Scientist: How can a small protein cover a site that mixes greasy side chains, an exposed strand edge and scattered charges, all in competition with water? The target is a UspA domain-containing protein from Candidatus Cloacimonadota.

Target: MKSLVVAIEFPIKRRELVDIAKKMAVEFKAKLHIVHSESVDSYIQHIVVEDNLQLTDEIMQQYKENFKKQLNDLQDELSADKIEAECILIEGPSVDGILKIAKEVEAEMIIIGSHEHGKFYHLIFGSTHNLLIKKSTIPILIIPPHIKE

Starting minibinder: GEEQIKRLIKMAIKFMLLELEEPEDGAKITITIEIVKSDDNLFIKVIAEIESKDKIEIFVKFPLKKN

The two are predicted to dock like this:
Amino acid sequence: MKSLVVAIEFPIKRRELVDIAKKMAVEFKAKLHIVHSESVDSYIQHIVVEDNLQLTDEIMQQYKENFKKQLNDLQDELSADKIEAECILIEGPSVDGILKIAKEVEAEMIIIGSHEHGKFYHLIFGSTHNLLIKKSTIPILIIPPHIKE
Amino acid sequence: GEEQIKRLIKMAIKFMLLELEEPEDGAKITITIEIVKSDDNLFIKVIAEIESKDKIEIFVKFPLKKN
């Protein structure tokens, strides 16, 4: 069984990447390992600050349980579509966690989305904030938004 | 290696053809592949287009192993 790692954003807003990943799993005859592209701790801390809340262990745990539920719901959806998949909540830094999982499952590639067209030459020659692209030792497939007329 | 690159490009083309709208008879489908080597990586851009109606692009960063 071949393995693909797919890094998605939380909350799960862009269903396009999930739908593409399903099609690739079928075509590549692969298991999906679905992870999140941003650190859960950093995302929760940002939300808590915006809501004028104090970050406590209880609040942190409540948000993490909600993210686990979202991943479980996605897992159930993929199982209903007969896609072999596991959805993983990474504790700690997301880039290092993604790379560790990719190594452990011997992933053929890592699939990520981008938000903007025309980023190709910035990936090669420009400054980029995407540490995952820089650090990965396996192929990365980057899927920009699909534009139809 | 070379075989892994060929497999990735083949898969990208298959995926893009599945995602494009069904072309009409006589419609032109253009596939463009740009490959740039930078440091120890290949950066691959694959574009599939049905004239002005539908366009899909995919980027691949392919690390090269040092020998």

Colleague: The binder lays its helix against a target helix and pairs its third strand with the target's strand edge. All structures and outcomes here are model predictions, plausible but untested.

Scientist: How's binding affected by the binder mutations M11Y/F15K/K61Y?

Colleague: Very negatively, the model predicts, with no reliable placement. Helix residues M11 and F15 cover target M24, F28 and I20, while strand residue K61 hydrogen-bonds to target backbone. Putting lysine on that greasy patch may be costly, though the mutations aren't separated.

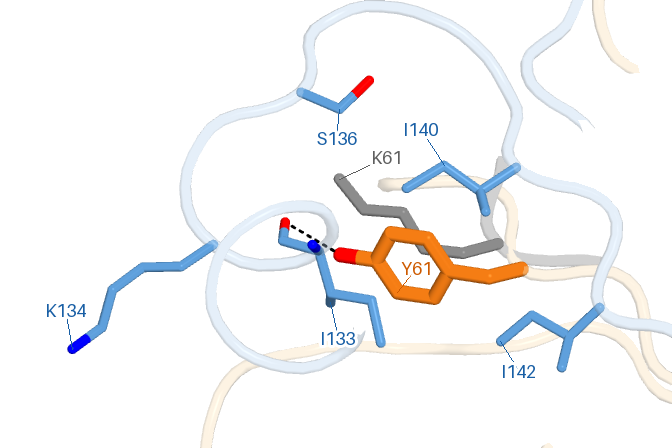
K61Y near target I133, S136 and I140, with the old side chain gray, the new orange and target residues blue. Here and below, any dashes link polar atoms that lie close in one sampled model; some don't hold up in repeat predictions, and the text doesn't count them.

Scientist: Should E34I/I44A/K53M/D54E be avoided?

Colleague: Yes, predicted binding drops sharply and docking becomes uncertain. Isoleucine cannot make binder E34's hydrogen bond to target Y121, and lengthening D54 may disturb its bond to target H146.

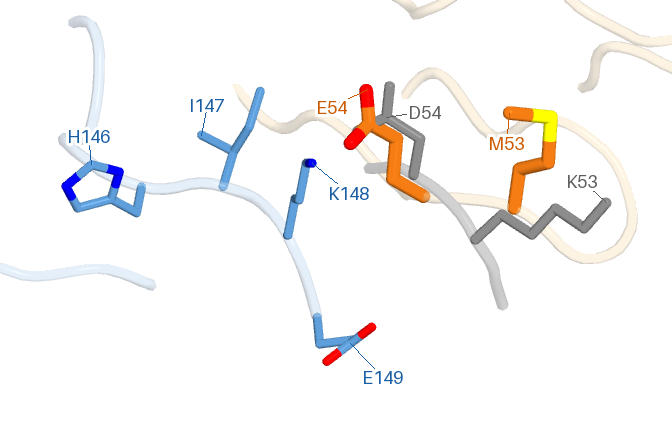
D54E and K53M near target H146 through E149.

Scientist: What happens to affinity when V36I/F43S/F59L is introduced?

Colleague: Computed affinity falls steeply, leaving no trustworthy complex. All three strand positions originally touch target F120, so removing two aromatic rings probably depletes a shared hydrophobic cluster.

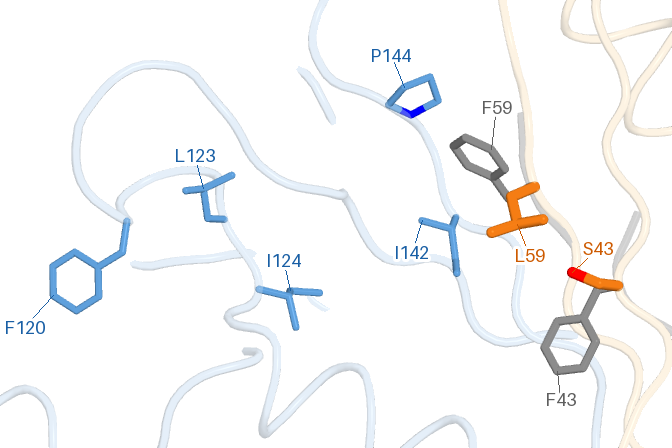
F59L and F43S near target F120, L123 and I142.

Scientist: What happens to binding in the E19W/F43V/E57I/F59I variant?

Colleague: It likely goes far down, with no dependable pose. The same two rings disappear, along with binder E19's salt bridge to target K23; either loss could matter.

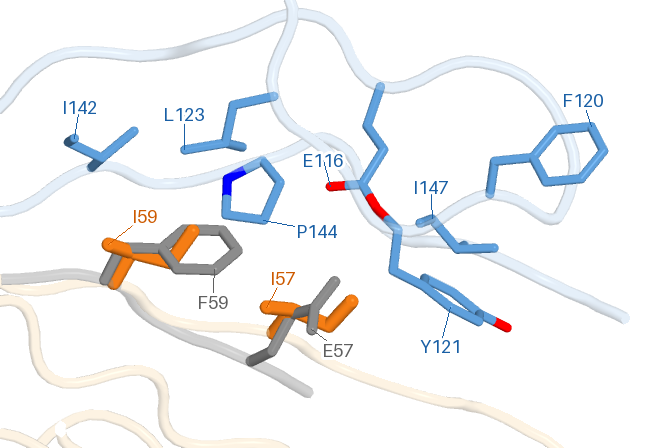
F59I and E57I near target F120, I142 and P144.

Scientist: How's binding affected by K53G?

Colleague: Positively, in the prediction, making this the running best. Either loop residue only grazes target E149, so contacts don't explain it. Glycine may ease the turn.

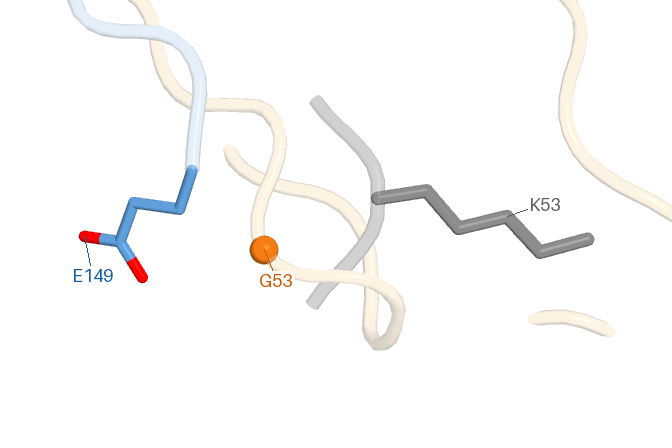
K53G near target E149.

Scientist: Should L8K/N41Y/K61Y be avoided?

Colleague: No, it boosts predicted binding, and all three carry forward. Binder Y61 keeps the backbone pairing with target I140 and adds packing against it, plausibly suiting an aromatic ring. Binder position 8 loses target M109, which F15 picks up along with target F28. Binder Y41 has no consistent partner. Evidently K61Y's earlier failure depends on its companions.

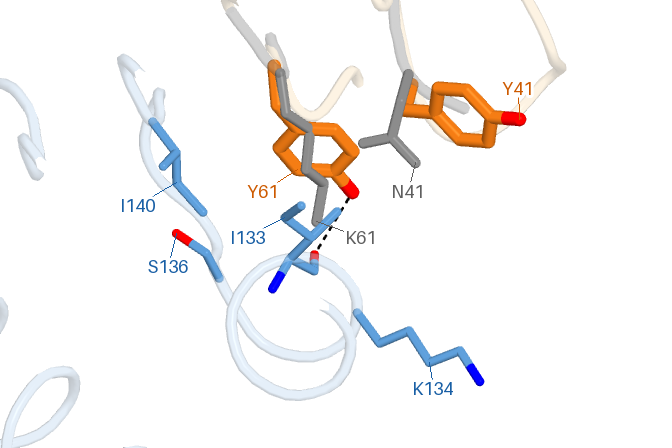
K61Y and N41Y near target I133, K134 and I140.

Scientist: What happens to affinity with F15K/V60L/K66N?

Colleague: Predicted affinity plunges, and placement is unreliable. Binder F15 now nestles among target M24, F28, M109 and L141, while the other two positions contribute little contact. Burying a charge is the likeliest problem.

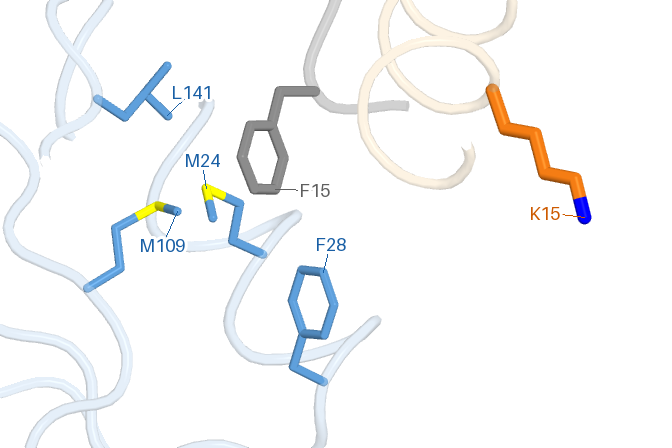
F15K, overlaid on the earlier pose, near target M24, F28, M109 and L141.

Scientist: What happens to binding in the F15W/F43L/F62L/K66I variant?

Colleague: It likely goes far down, without a convincing pose. Tryptophan may overfill the pocket binder F15 occupies, and F62L removes a ring resting on target P139.

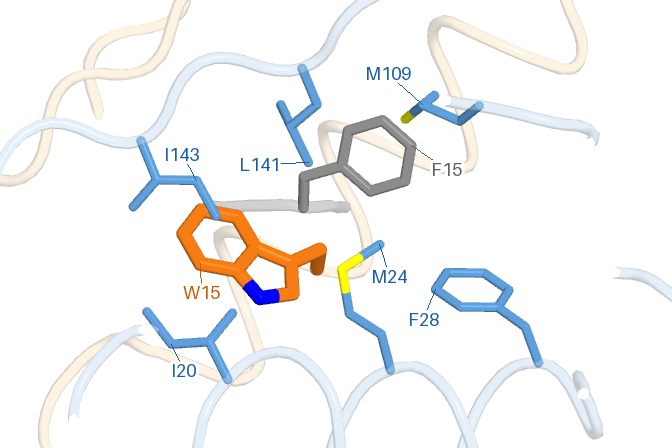
F15W near target M24, F28, M109 and L141.

Scientist: How's binding affected by E21D/E57H/F62H/K66R?

Colleague: Very negatively, as modelled, and the arrangement is uncertain. Binder E57 and F62 lie against target P144 and P139, respectively. Histidine, more polar than phenylalanine, may cover P139 poorly.

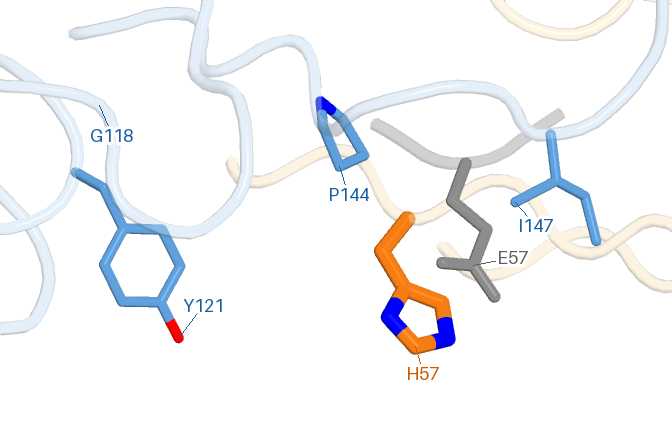
E57H near target Y121, P144 and I147.

Scientist: Should Q4E/F43L/S52K/E57Q be avoided?

Colleague: No, expected binding improves, giving a new running best. Binder position 57 sheds its charge and trades packing on target P144 for several light touches; the other three have no stable contacts. The benefit may be indirect, as binder K14 gains target F28 and binder Y41 gains target I133.

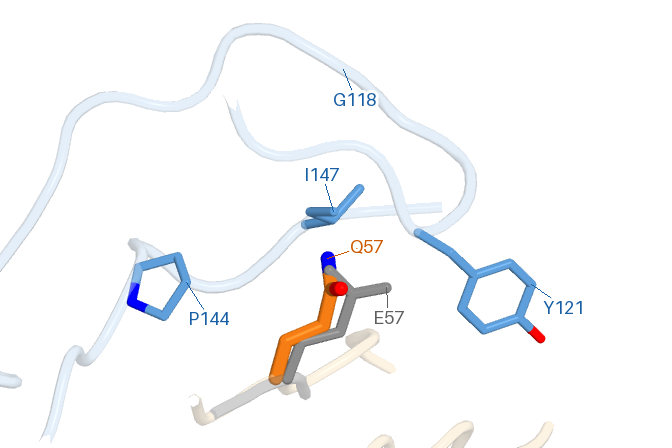
E57Q near target Y121, P144 and I147.

Scientist: What happens to affinity when E19V/I56R is introduced?

Colleague: Computed affinity rises, and both are kept. Like isoleucine, binder R56 leans on target H146, but it adds a salt bridge to target E16 and a hydrogen bond to P144's backbone. Binder V19 retains target I20 while giving up glutamate's bond to H146. Arginine's reach and charge plausibly drive the gain.

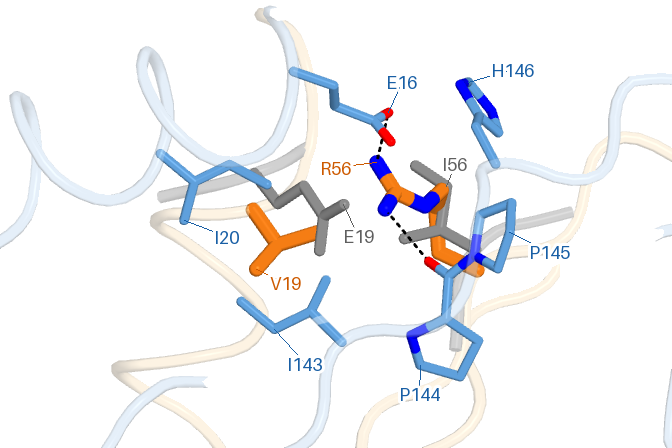
I56R and E19V near target E16, I20, P144 and H146.

Scientist: What happens to binding in the K14D/R56Q/I58M/F59I variant?

Colleague: It likely goes far down, and the binder shifts. Salt bridges to target E27 and E16 vanish, and aspartate may repel E27. Binder M58 loses target I143, while I59 keeps its backbone pairing without the ring's packing.

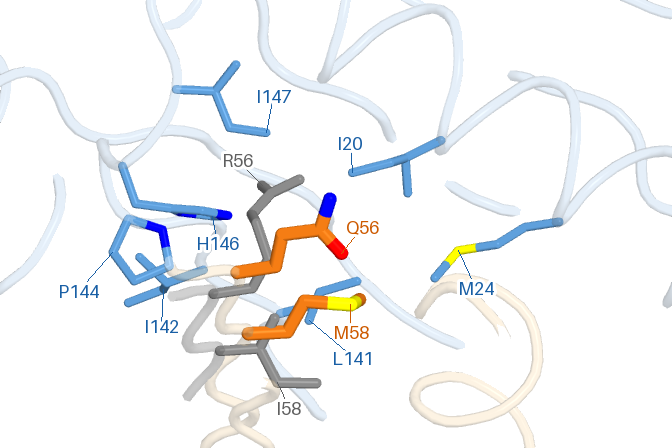
R56Q and I58M near target L141, H146 and I147.

Scientist: How's binding affected by Q57E/V60L?

Colleague: It isn't, really, in the model, so the running best stays. Binder Q57 by now hydrogen-bonds to target F120's backbone. Glutamate loses that bond, while binder L60 gains packing against target M109 and L141, perhaps compensating.

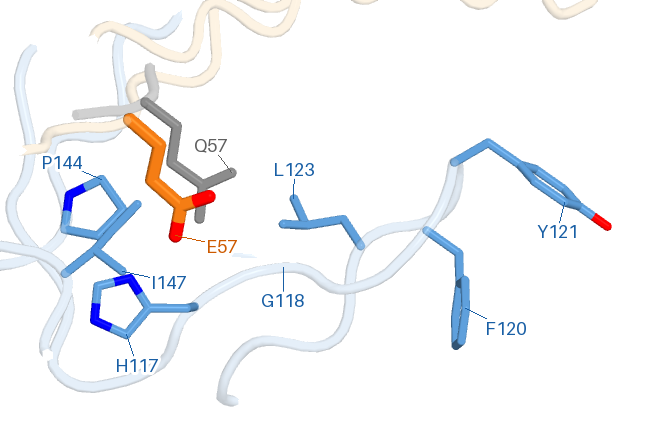
Q57E near target F120, Y121, P144 and I147.

Scientist: Should K14R/I47L/R56V be avoided?

Colleague: Yes, predicted binding drops heavily and the pose moves. Binder R14 preserves the bridge to target E27, and I47 has little contact to lose. Suspicion falls on valine, which cannot reproduce binder R56's polar bonds.

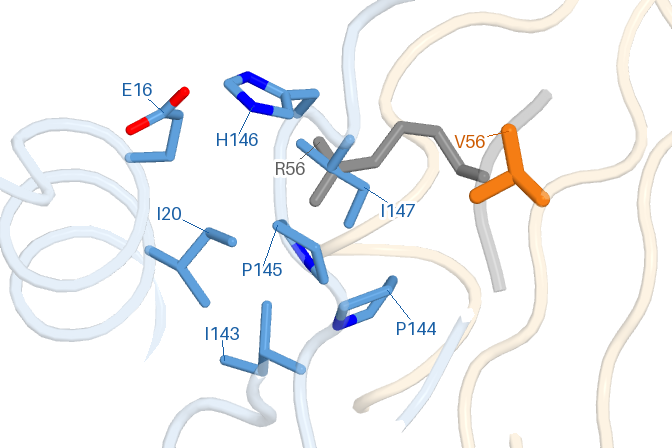
R56V near target E16, P144 and H146.

Scientist: What happens to affinity with K14A/L20I/I47V?

Colleague: Modelled affinity falls sharply. Binder A14 still touches target F28 but cannot pair with E27. The binder repositions, and its R56 also loses target E16. The other mutated positions are peripheral, suggesting that K14 anchors the helix.

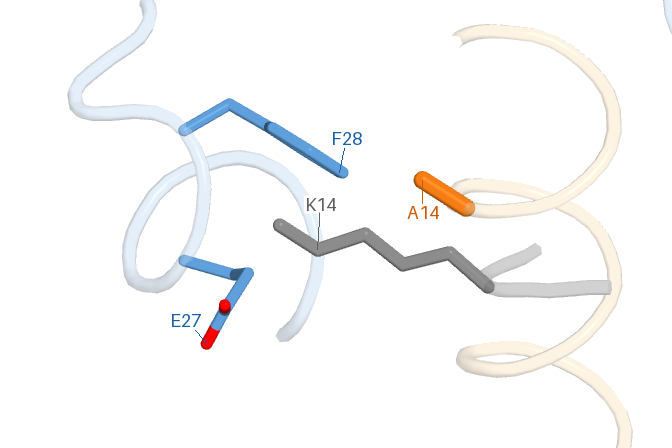
K14A near target E27 and F28.

Scientist: What happens to binding in the L18A/R56V/I58M variant?

Colleague: It likely goes far down. Shortening helix residue L18 loses target M24 and F28, and binder V56 forfeits the bonds to target E16 and P144. Binder M58 keeps isoleucine's partners, so it seems less responsible.

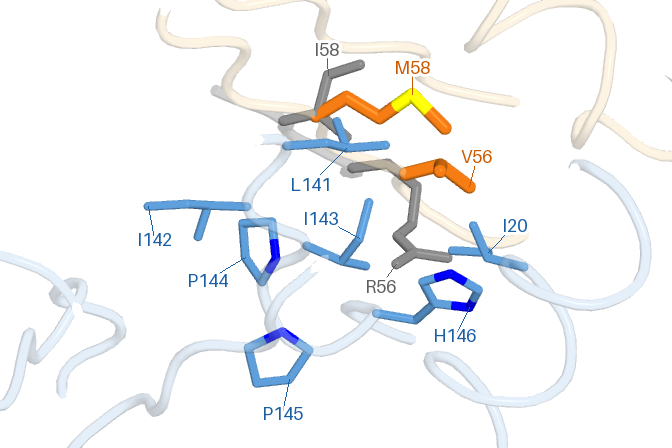
I58M and R56V near target L141, I143 and H146.

Scientist: How's binding affected by I47S/F59Y?

Colleague: Hardly at all, by prediction, and neither is kept. Binder position 47 loses only a brush with target Y121. Binder Y59 loses packing on target F125 and I142 but retains P144 and the backbone pairing, which may suffice.

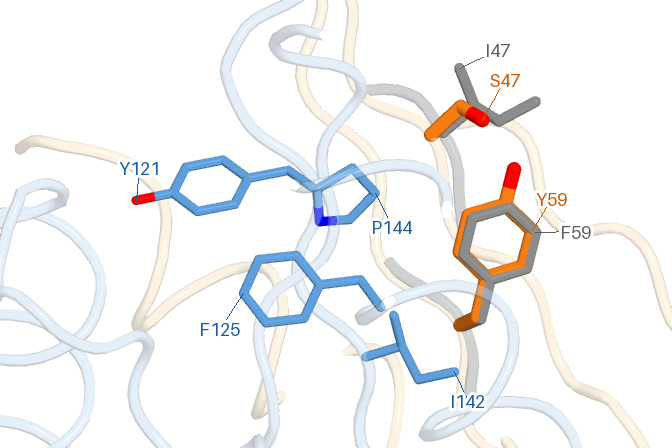
F59Y and I47S near target Y121, F125, I142 and P144.

Scientist: Should R56Q/Y61V/N67S be avoided?

Colleague: Yes, computed binding drops greatly and the pose changes. Binder Q56 lacks the bridge to target E16. Binder V61 keeps target I133 but no longer reaches F125 or I142. Both losses probably outweigh the change at the binder's tail.

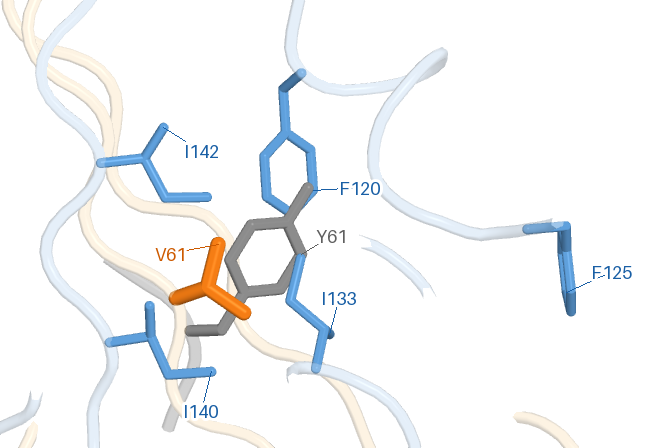
Y61V near target F125, I133 and I142.

Scientist: Which design comes out best overall?

Colleague: The one combining K53G, L8K/N41Y/K61Y, Q4E/F43L/S52K/E57Q and E19V/I56R. It has a confidently modelled interface and is predicted to bind far better than the start.

Final minibinder: GEEEIKRKIKMAIKFMLLVLEEPEDGAKITITIEIVKSDDYLLIKVIAEIEKGDKRQIFVYFPLKKN

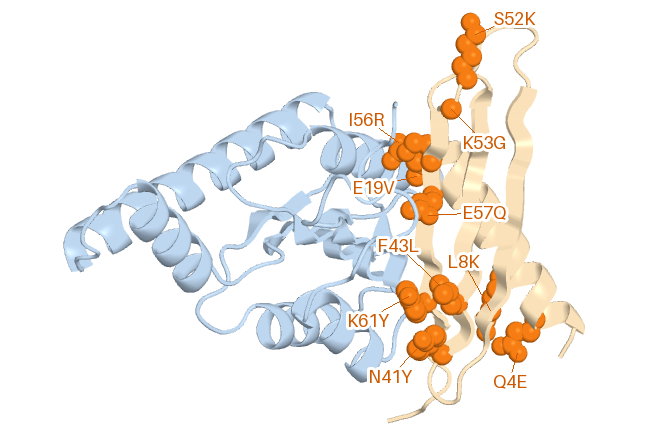
The final complex, with the target pale blue, the binder pale orange and changed side chains as orange spheres.

Scientist: So what does this target want from a binder?

Colleague: The predictions favor a hydrophobic center flanked by two positive anchors. On the binder's helix, F15 and L18 cover the patch around target M24 and F28, while K14 pairs with target E27. On its third strand, R56 reaches target E16, aromatics at 59 and 61 pack beside backbone bonds to target I142 and I140, and F62 and P63 cover target P139. Glycine is favored at binder loop position 53.

They disfavor lysine or tryptophan at binder position 15, losing the positive charge at 14 or 56, shrinking L18, and replacing the rings at 59, 61 or 62 with smaller side chains. Those warnings come from combined mutations, so each position's share remains an inference.